Side-chain changes in a minibinder directed at an M67 family metallopeptidase

The target was an M67 family metallopeptidase from Pseudomonadota. Its binding site comprised a helical face bearing both hydrophobic and charged side chains, a glycine-rich segment and neighbouring loops. The binder was a 90-residue miniprotein. All structures and binding effects described here were predicted by computation, and none was measured.

Target sequence: MKLILPEALQARIETLACDAFPAECCGLMEGVRGEAAVEVLALHPARNIAPAPDRFEIQPDDHFAALRTARANGRAIVGCYHSHPGGKARPSETDRQGGGEENFVWLIAAPAGSGGPVAVAAFIYSAMSFFPMDLARPAGAGASSQ

Starting binder sequence: GARVSDEAIVTRDGRAIRIKLQLDVPDDGERIKRPYILNLHPDETREELIEKLRRLIRAIERAAAGESPAVRRAYERRLEVLRRVLRELR

Modelled complex:
Amino acid sequence: MKLILPEALQARIETLACDAFPAECCGLMEGVRGEAAVEVLALHPARNIAPAPDRFEIQPDDHFAALRTARANGRAIVGCYHSHPGGKARPSETDRQGGGEENFVWLIAAPAGSGGPVAVAAFIYSAMSFFPMDLARPAGAGASSQ
Amino acid sequence: GARVSDEAIVTRDGRAIRIKLQLDVPDDGERIKRPYILNLHPDETREELIEKLRRLIRAIERAAAGESPAVRRAYERRLEVLRRVLRELR
Repeated sequence: MKLILPEALQARIETLACDAFPAECCGLMEGVRGEAAVEVLALHPARNIAPAPDRFEIQPDDHFAALRTARANGRAIVGCYHSHPGGKARPSETDRQGGGEENFVWLIAAPAGSGGPVAVAAFIYSAMSFFPMDLARPAGAGASSQ
Repeated sequence: GARVSDEAIVTRDGRAIRIKLQLDVPDDGERIKRPYILNLHPDETREELIEKLRRLIRAIERAAAGESPAVRRAYERRLEVLRRVLRELR
């Protein structure tokens, strides 16, 4: 399973993660689902209202506003992103205990500090588990560094 | 075909309470597929879950106010389930 993530959107997530450091940032990803790939087309940064620093909780108003905007664009909310400041770009025990929605994409950004570098990885939630996704760029997106 | 599937699963295992709502709207063409899952983490209290649920209900009420009649009816059905769960938790 691939996550098609434009370079500019990944860079924006990395910037948001660095700007929030040492706090967790979060938001929603708007796009389309296919059989072999999920494509991200827009981001919806959101307020993190978690009561503890080791988790995130997206403010519900921000979530429903993103759903409305995605629907108006003929798209879906395909996943979320959040950061692990000073941590690793993989689901934490807290992320695993919180569970999730079937086939929802989780993009995790791990800034080493407020200026980066930022490790990024994506996972699809399925059958109570997170499975790694391959990150790819949109076809015809210009420079391909592979 | 269209179907409405509303499920409030309030399982008490001390780790998470899962409320799964799935609603298909047949006649107006807009499908709201996203269950909103509330999770109670091991170090959160029943009162914190109640506040999460109230916050969710208020957010849906605000979201519904700007929607078409079909989407609004779908949100209202979801609200009925959530309000019942809130009464059972209080």

In the starting model, binder Tyr36, Leu56, Ala59, Ile60, Ala63 and Tyr75 surrounded target Phe64. Salt bridges joined the binder to target Arg55, Glu57, Asp61 and Arg71. In each step, a script made one or more changes to the best design so far, and the variant was compared with that design.

1. Pro42Gly and Arg55Asn, made together, were expected to reduce affinity. In the binder's first helix, Arg55 had lain against target Ile49 and Pro60 and formed a salt bridge with Glu57, whereas the shorter, neutral asparagine held no stable contact. Glycine at loop position 42 lost proline's marginal contact with target Gln97, and the binder shifted on the target. Loss of arginine's reach and charge was a plausible cause, but a more flexible loop could also have contributed. Neither change was kept.

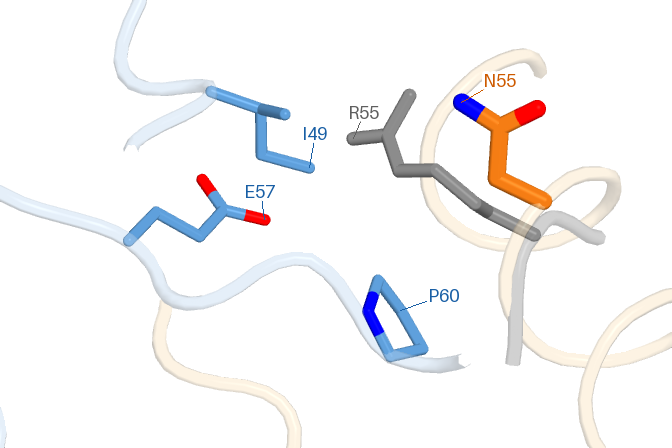
Binder Arg55Asn near target Ile49, Glu57 and Pro60, with the old side chain in gray, the new one in orange and target residues in blue. The close-ups each come from a single predicted structure, whose polar contacts are dashed; the text follows the consensus of the predictions, so the two can differ.

2. Arg34His, in the binder's third strand, was predicted to be advantageous. Arginine had only grazed target Glu101 and Phe104, while histidine settled against target Leu67. Binder Ile37 also gained contact with target Gly100. The compact ring probably suited this partly hydrophobic surface better than a long, charged side chain did. His34 was carried forward.

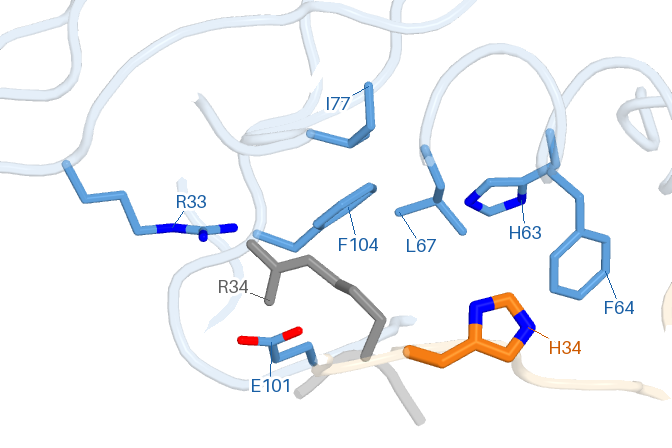
Binder Arg34His among target residues including His63, Leu67, Glu101 and Phe104.

3. Lys52Phe, in the first helix, was expected to reduce affinity sharply. Phenylalanine touched target Ile49, Glu57 and Pro60, but could not replace lysine's salt bridge to Glu57. Binder Glu44 now lay close to that same acid, and binder Asp43 lost its salt bridge to target Arg55. The wider packing apparently did not compensate for removing a positive charge from an acidic neighbourhood. Lys52 was retained.

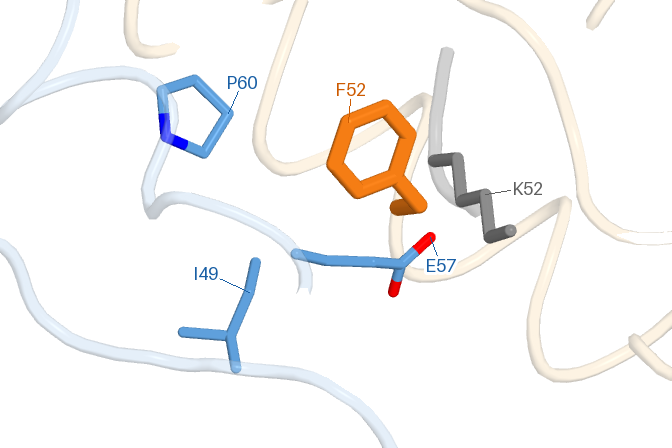
Binder Lys52Phe with target Ile49, Glu57 and Pro60.

4. Pro35Gln, in the third strand, was expected to enhance affinity. Both residues rested against target Glu101, and binder Ala59 lost contact with target Phe64, so the contacts did not explain the gain. Proline lacks a backbone amide hydrogen and often fits strands poorly, and its replacement may have eased the local backbone. Gln35 joined the best design so far.

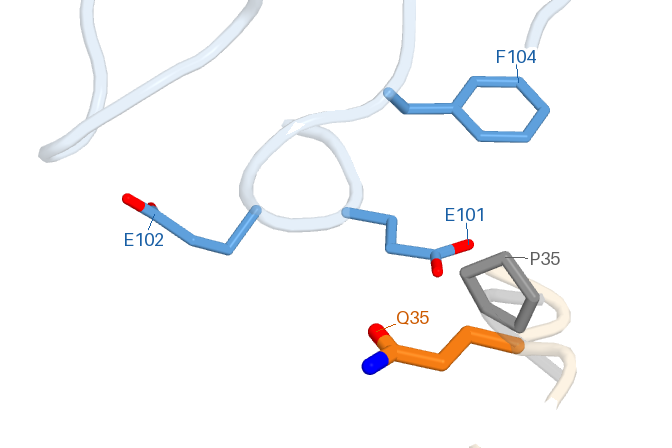
Binder Pro35Gln beside target Glu101, Glu102 and Phe104.

5. Ala16Lys, in the second strand, was predicted to be tolerated, without benefit. Alanine had made no lasting target contact, and lysine only brushed target Gln97. The position seemed too peripheral for the added length and charge to matter, and the change was not adopted.

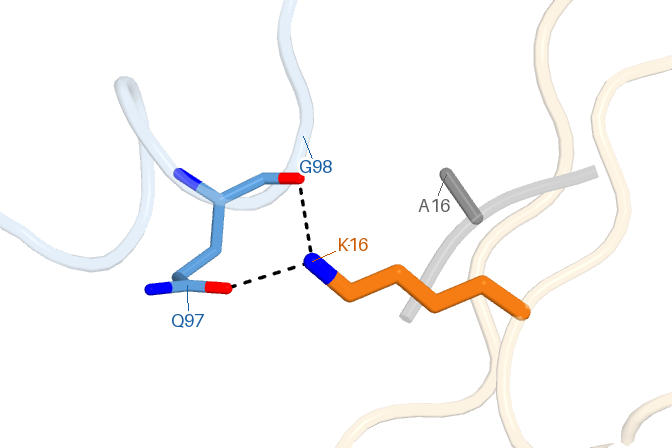
Binder Ala16Lys with target Gln97 and Gly98.

6. The combination of Val25Leu and His41Phe was predicted to be advantageous. In the second strand, leucine reached target Arg71, which valine had not engaged. At loop position 41, phenylalanine preserved histidine's contact with target Arg55 and extended across Thr94, Gln97 and Gly98. Binder Leu23 also met target Phe64. Both new side chains plausibly improved packing against the nonpolar portions of polar target residues, although this step did not separate their contributions. Both were carried forward.

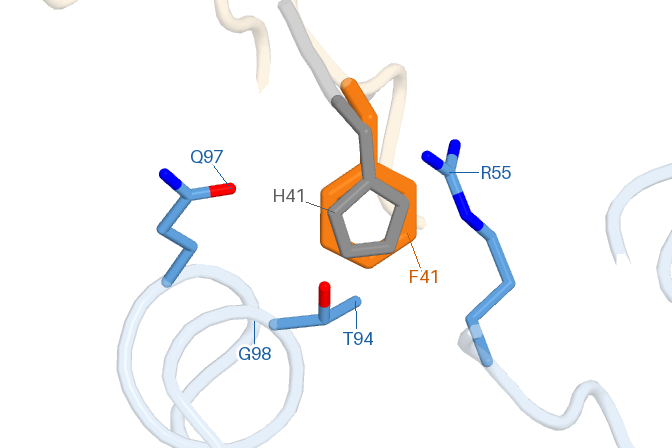
Binder His41Phe with target Arg55, Thr94, Gln97 and Gly98.

7. His34Phe was predicted to be damaging. In the best design so far, this third-strand histidine hydrogen-bonded to target His63 and lay against Leu67 and Ile77. Phenylalanine contacted target Phe64 and Leu67 but could not form that bond. Binder Tyr36 gained a hydrogen bond to the backbone of target Ile58, while binder Arg18 lost its bonds to the backbone of target Gln97 and Gly98. Together with step 2, this suggested a preference for a compact ring that could also hydrogen-bond. His34 stayed.

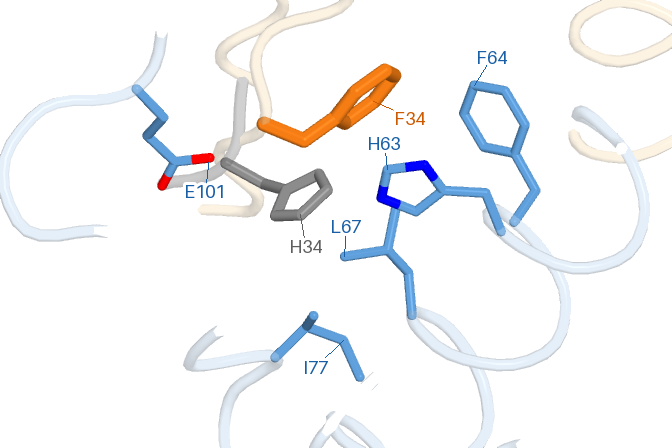
Binder His34Phe among target His63, Phe64, Leu67, Ile77 and Glu101.

8. Glu7Ala left predicted affinity essentially unchanged. Neither residue at this binder loop position made a persistent target contact, consistent with a charge that played little part in the interface. The change was not kept.

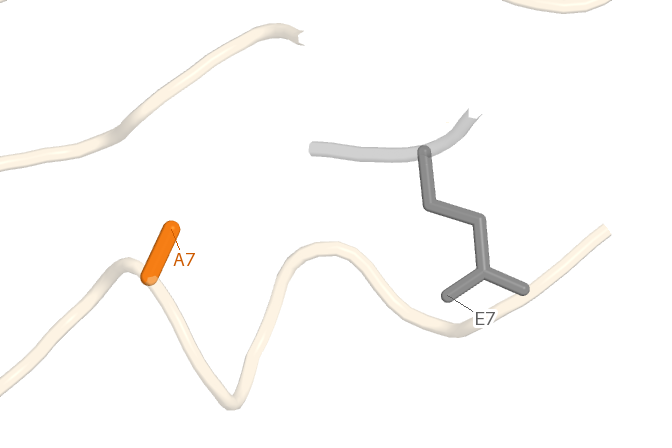
Binder Glu7Ala, with the old binder superimposed on the new pose and no target residue near enough to draw.

9. Together, Lys52Arg and Arg62Ala in the first helix were expected to reduce affinity. Arginine at position 52 preserved both the packing and the salt bridge with target Glu57, whereas alanine at position 62 gave up the salt bridge to target Asp61. Binder Glu44 also lost its pairing with target Arg55, and binder Phe41 its contact with target Thr94. The missing bridge to Asp61 offered the simplest explanation, but neither change was tested alone. Both were discarded.

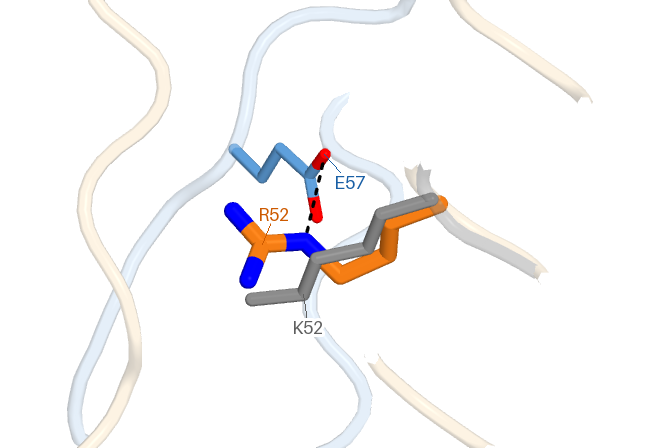
Binder Lys52Arg beside target Glu57.

10. Glu48Ile with Ala59Tyr, both in the first helix, was predicted to be severely damaging. Binder Glu48 had barely reached target Pro51, while Ala59 had sat against target Pro60 and Asp61. The variant could not be placed reliably on the target, so its contacts were unknown. Tyrosine may have been too bulky for the space alanine occupied, though an effect of Ile48 could not be excluded. The pair was dropped.

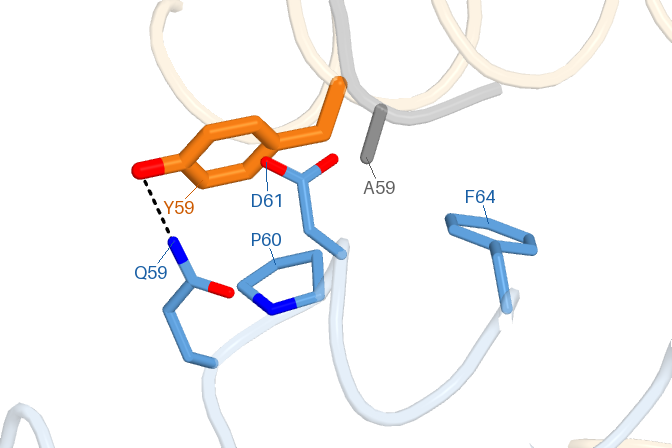
Binder Ala59Tyr with target Gln59, Pro60, Asp61 and Phe64.

11. Tyr36Leu, in the third strand, was predicted to be tolerated. Like tyrosine, leucine contacted target His63 and Phe64, and Phe64 gained binder Ala59 as a neighbour while losing binder Leu23. Hydrophobic bulk thus appeared sufficient here, without an aromatic ring or hydroxyl group. With no clear gain, Tyr36 remained.

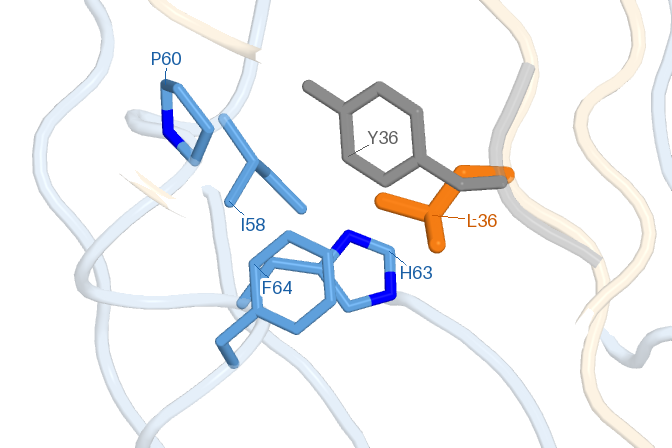
Binder Tyr36Leu near target Ile58, Pro60, His63 and Phe64.

12. Leu56Glu, in the first helix, was expected to reduce affinity greatly. Leucine had belonged to the hydrophobic cluster around target Phe64, and no dependable bound arrangement emerged for the variant. Burying a carboxylate is costly and probably disrupted that cluster, the binder's own packing, or both. Leu56 was retained.

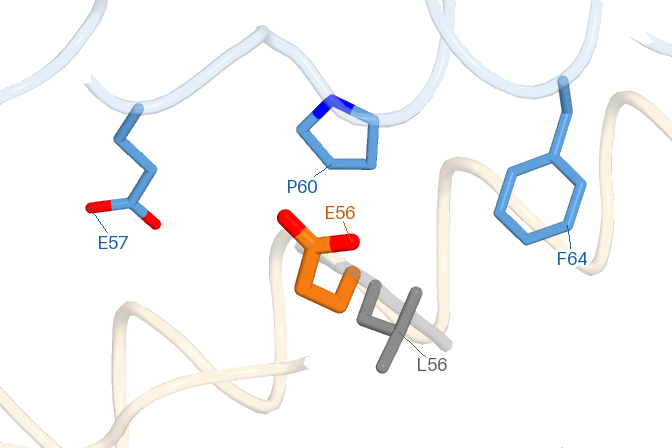
Binder Leu56Glu, superimposed on the earlier design's pose, with target Glu57, Pro60 and Phe64.

13. The loop change Phe41Ala was predicted to be damaging. The ring had spanned target Arg55, Thr94, Gln97 and Gly98, whereas alanine made only glancing contact with Arg55. Binder Arg18 also lost its hydrogen bond to target Gly98, and binder Leu25 its contact with target Arg71. This single change supported the inference that a large side chain was useful at position 41, and phenylalanine was kept.

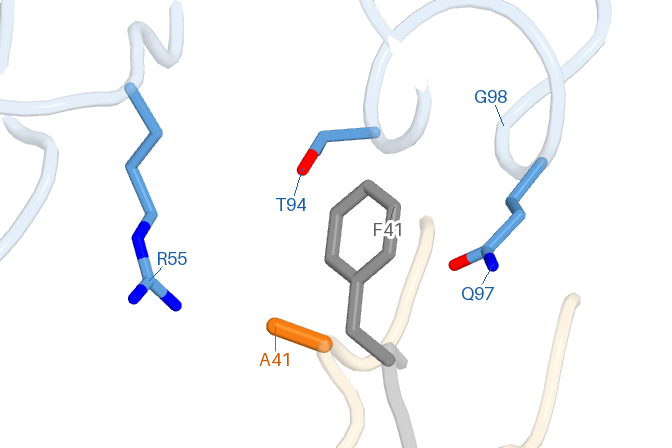
Binder Phe41Ala with target Arg55, Thr94, Gln97 and Gly98.

14. For Ile37Arg, in the third strand, reduced affinity was expected. Isoleucine had rested on target Gly100, but arginine only skimmed Gly98. Contacts appeared elsewhere, including binder Leu21 with target Phe64, while binder Arg18 lost its hydrogen bonds to the target backbone. Glycine leaves the backbone exposed, and a branched hydrophobic side chain probably covered it better than a flexible, charged one. The change was rejected.

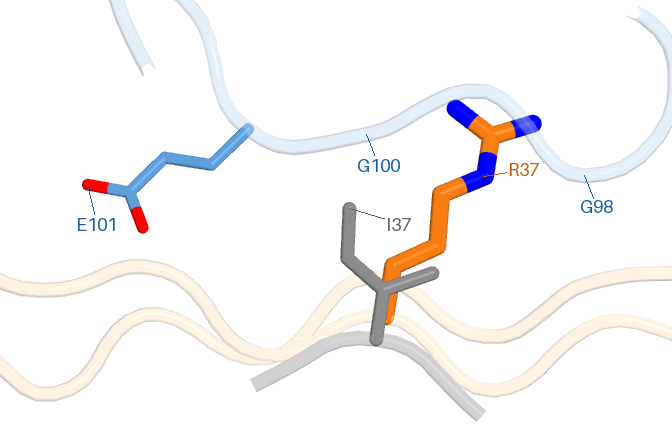
Binder Ile37Arg beside target Gly98, Gly100 and Glu101.

15. Phe41Leu combined with Leu56His was predicted to be strongly damaging. Leucine in the loop still touched target Arg55 and Thr94 but no longer reached Gln97 or Gly98. Histidine in the first helix met target Pro60 instead of Phe64. Binder Leu23 also left Phe64, and binder His34 lost its hydrogen bond to target His63. The result fitted the preferences inferred in steps 12 and 13, although the loss could not be divided between the changes. Neither was adopted.

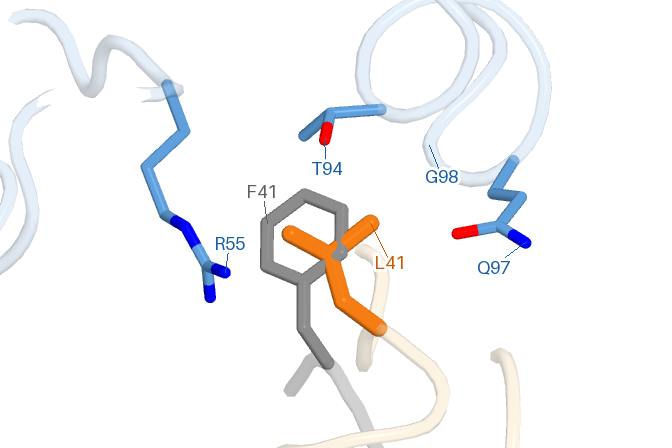
Binder Phe41Leu with target Arg55, Thr94, Gln97 and Gly98.

16. Leu25Gln, in the second strand, was expected to reduce affinity. Leucine had packed against target Arg71, which glutamine scarcely touched. New hydrogen bonds from binder His34 and Gln35 to target Glu101 apparently did not compensate. Since valine had also failed to engage Arg71, the position seemed to need both length and nonpolar character. Leu25 stayed.

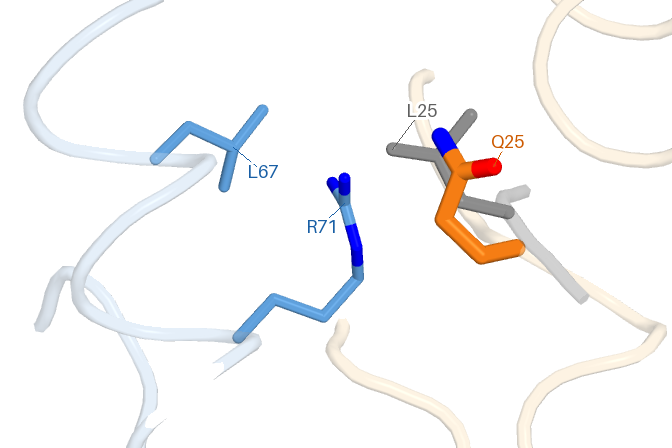
Binder Leu25Gln near target Leu67 and Arg71.

The best design overall was the one produced in step 6. It carried Val25Leu, Arg34His, Pro35Gln and His41Phe, which together were expected to enhance affinity greatly over the start, and its interface was modelled with confidence.

Final binder sequence: GARVSDEAIVTRDGRAIRIKLQLDLPDDGERIKHQYILNLFPDETREELIEKLRRLIRAIERAAAGESPAVRRAYERRLEVLRRVLRELR

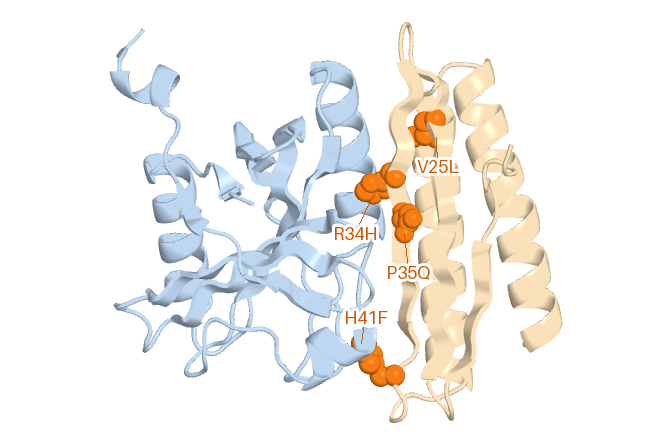
The whole final complex, with the target in pale blue, the binder in pale orange and side chains that differ from the start as orange spheres.

The predictions favored a hydrophobic enclosure for target Phe64, formed by binder Leu23, Tyr36, Leu56, Ile60, Ala63 and Tyr75. Leucine was preferred at position 56, while tyrosine or leucine served at 36. Around this centre, they favored histidine at binder position 34 to combine packing with a hydrogen bond to target His63, and phenylalanine at 41 to span target Arg55, Thr94, Gln97 and Gly98. They also favored leucine at 25 against target Arg71, isoleucine at 37 over target Gly100, and glutamine over proline at 35.

A positive charge at binder position 52 was favored opposite target Glu57. Binder Arg55, Arg62 and the small Ala59 also appeared worth preserving, although that evidence came only from paired changes. The predictions argued against charged or polar residues at position 56, a smaller side chain at 41, polar replacements at 25 and 37, and trading the salt bridge at 52 for wider hydrophobic contact. The changes tried at peripheral positions 7 and 16 offered no predicted benefit.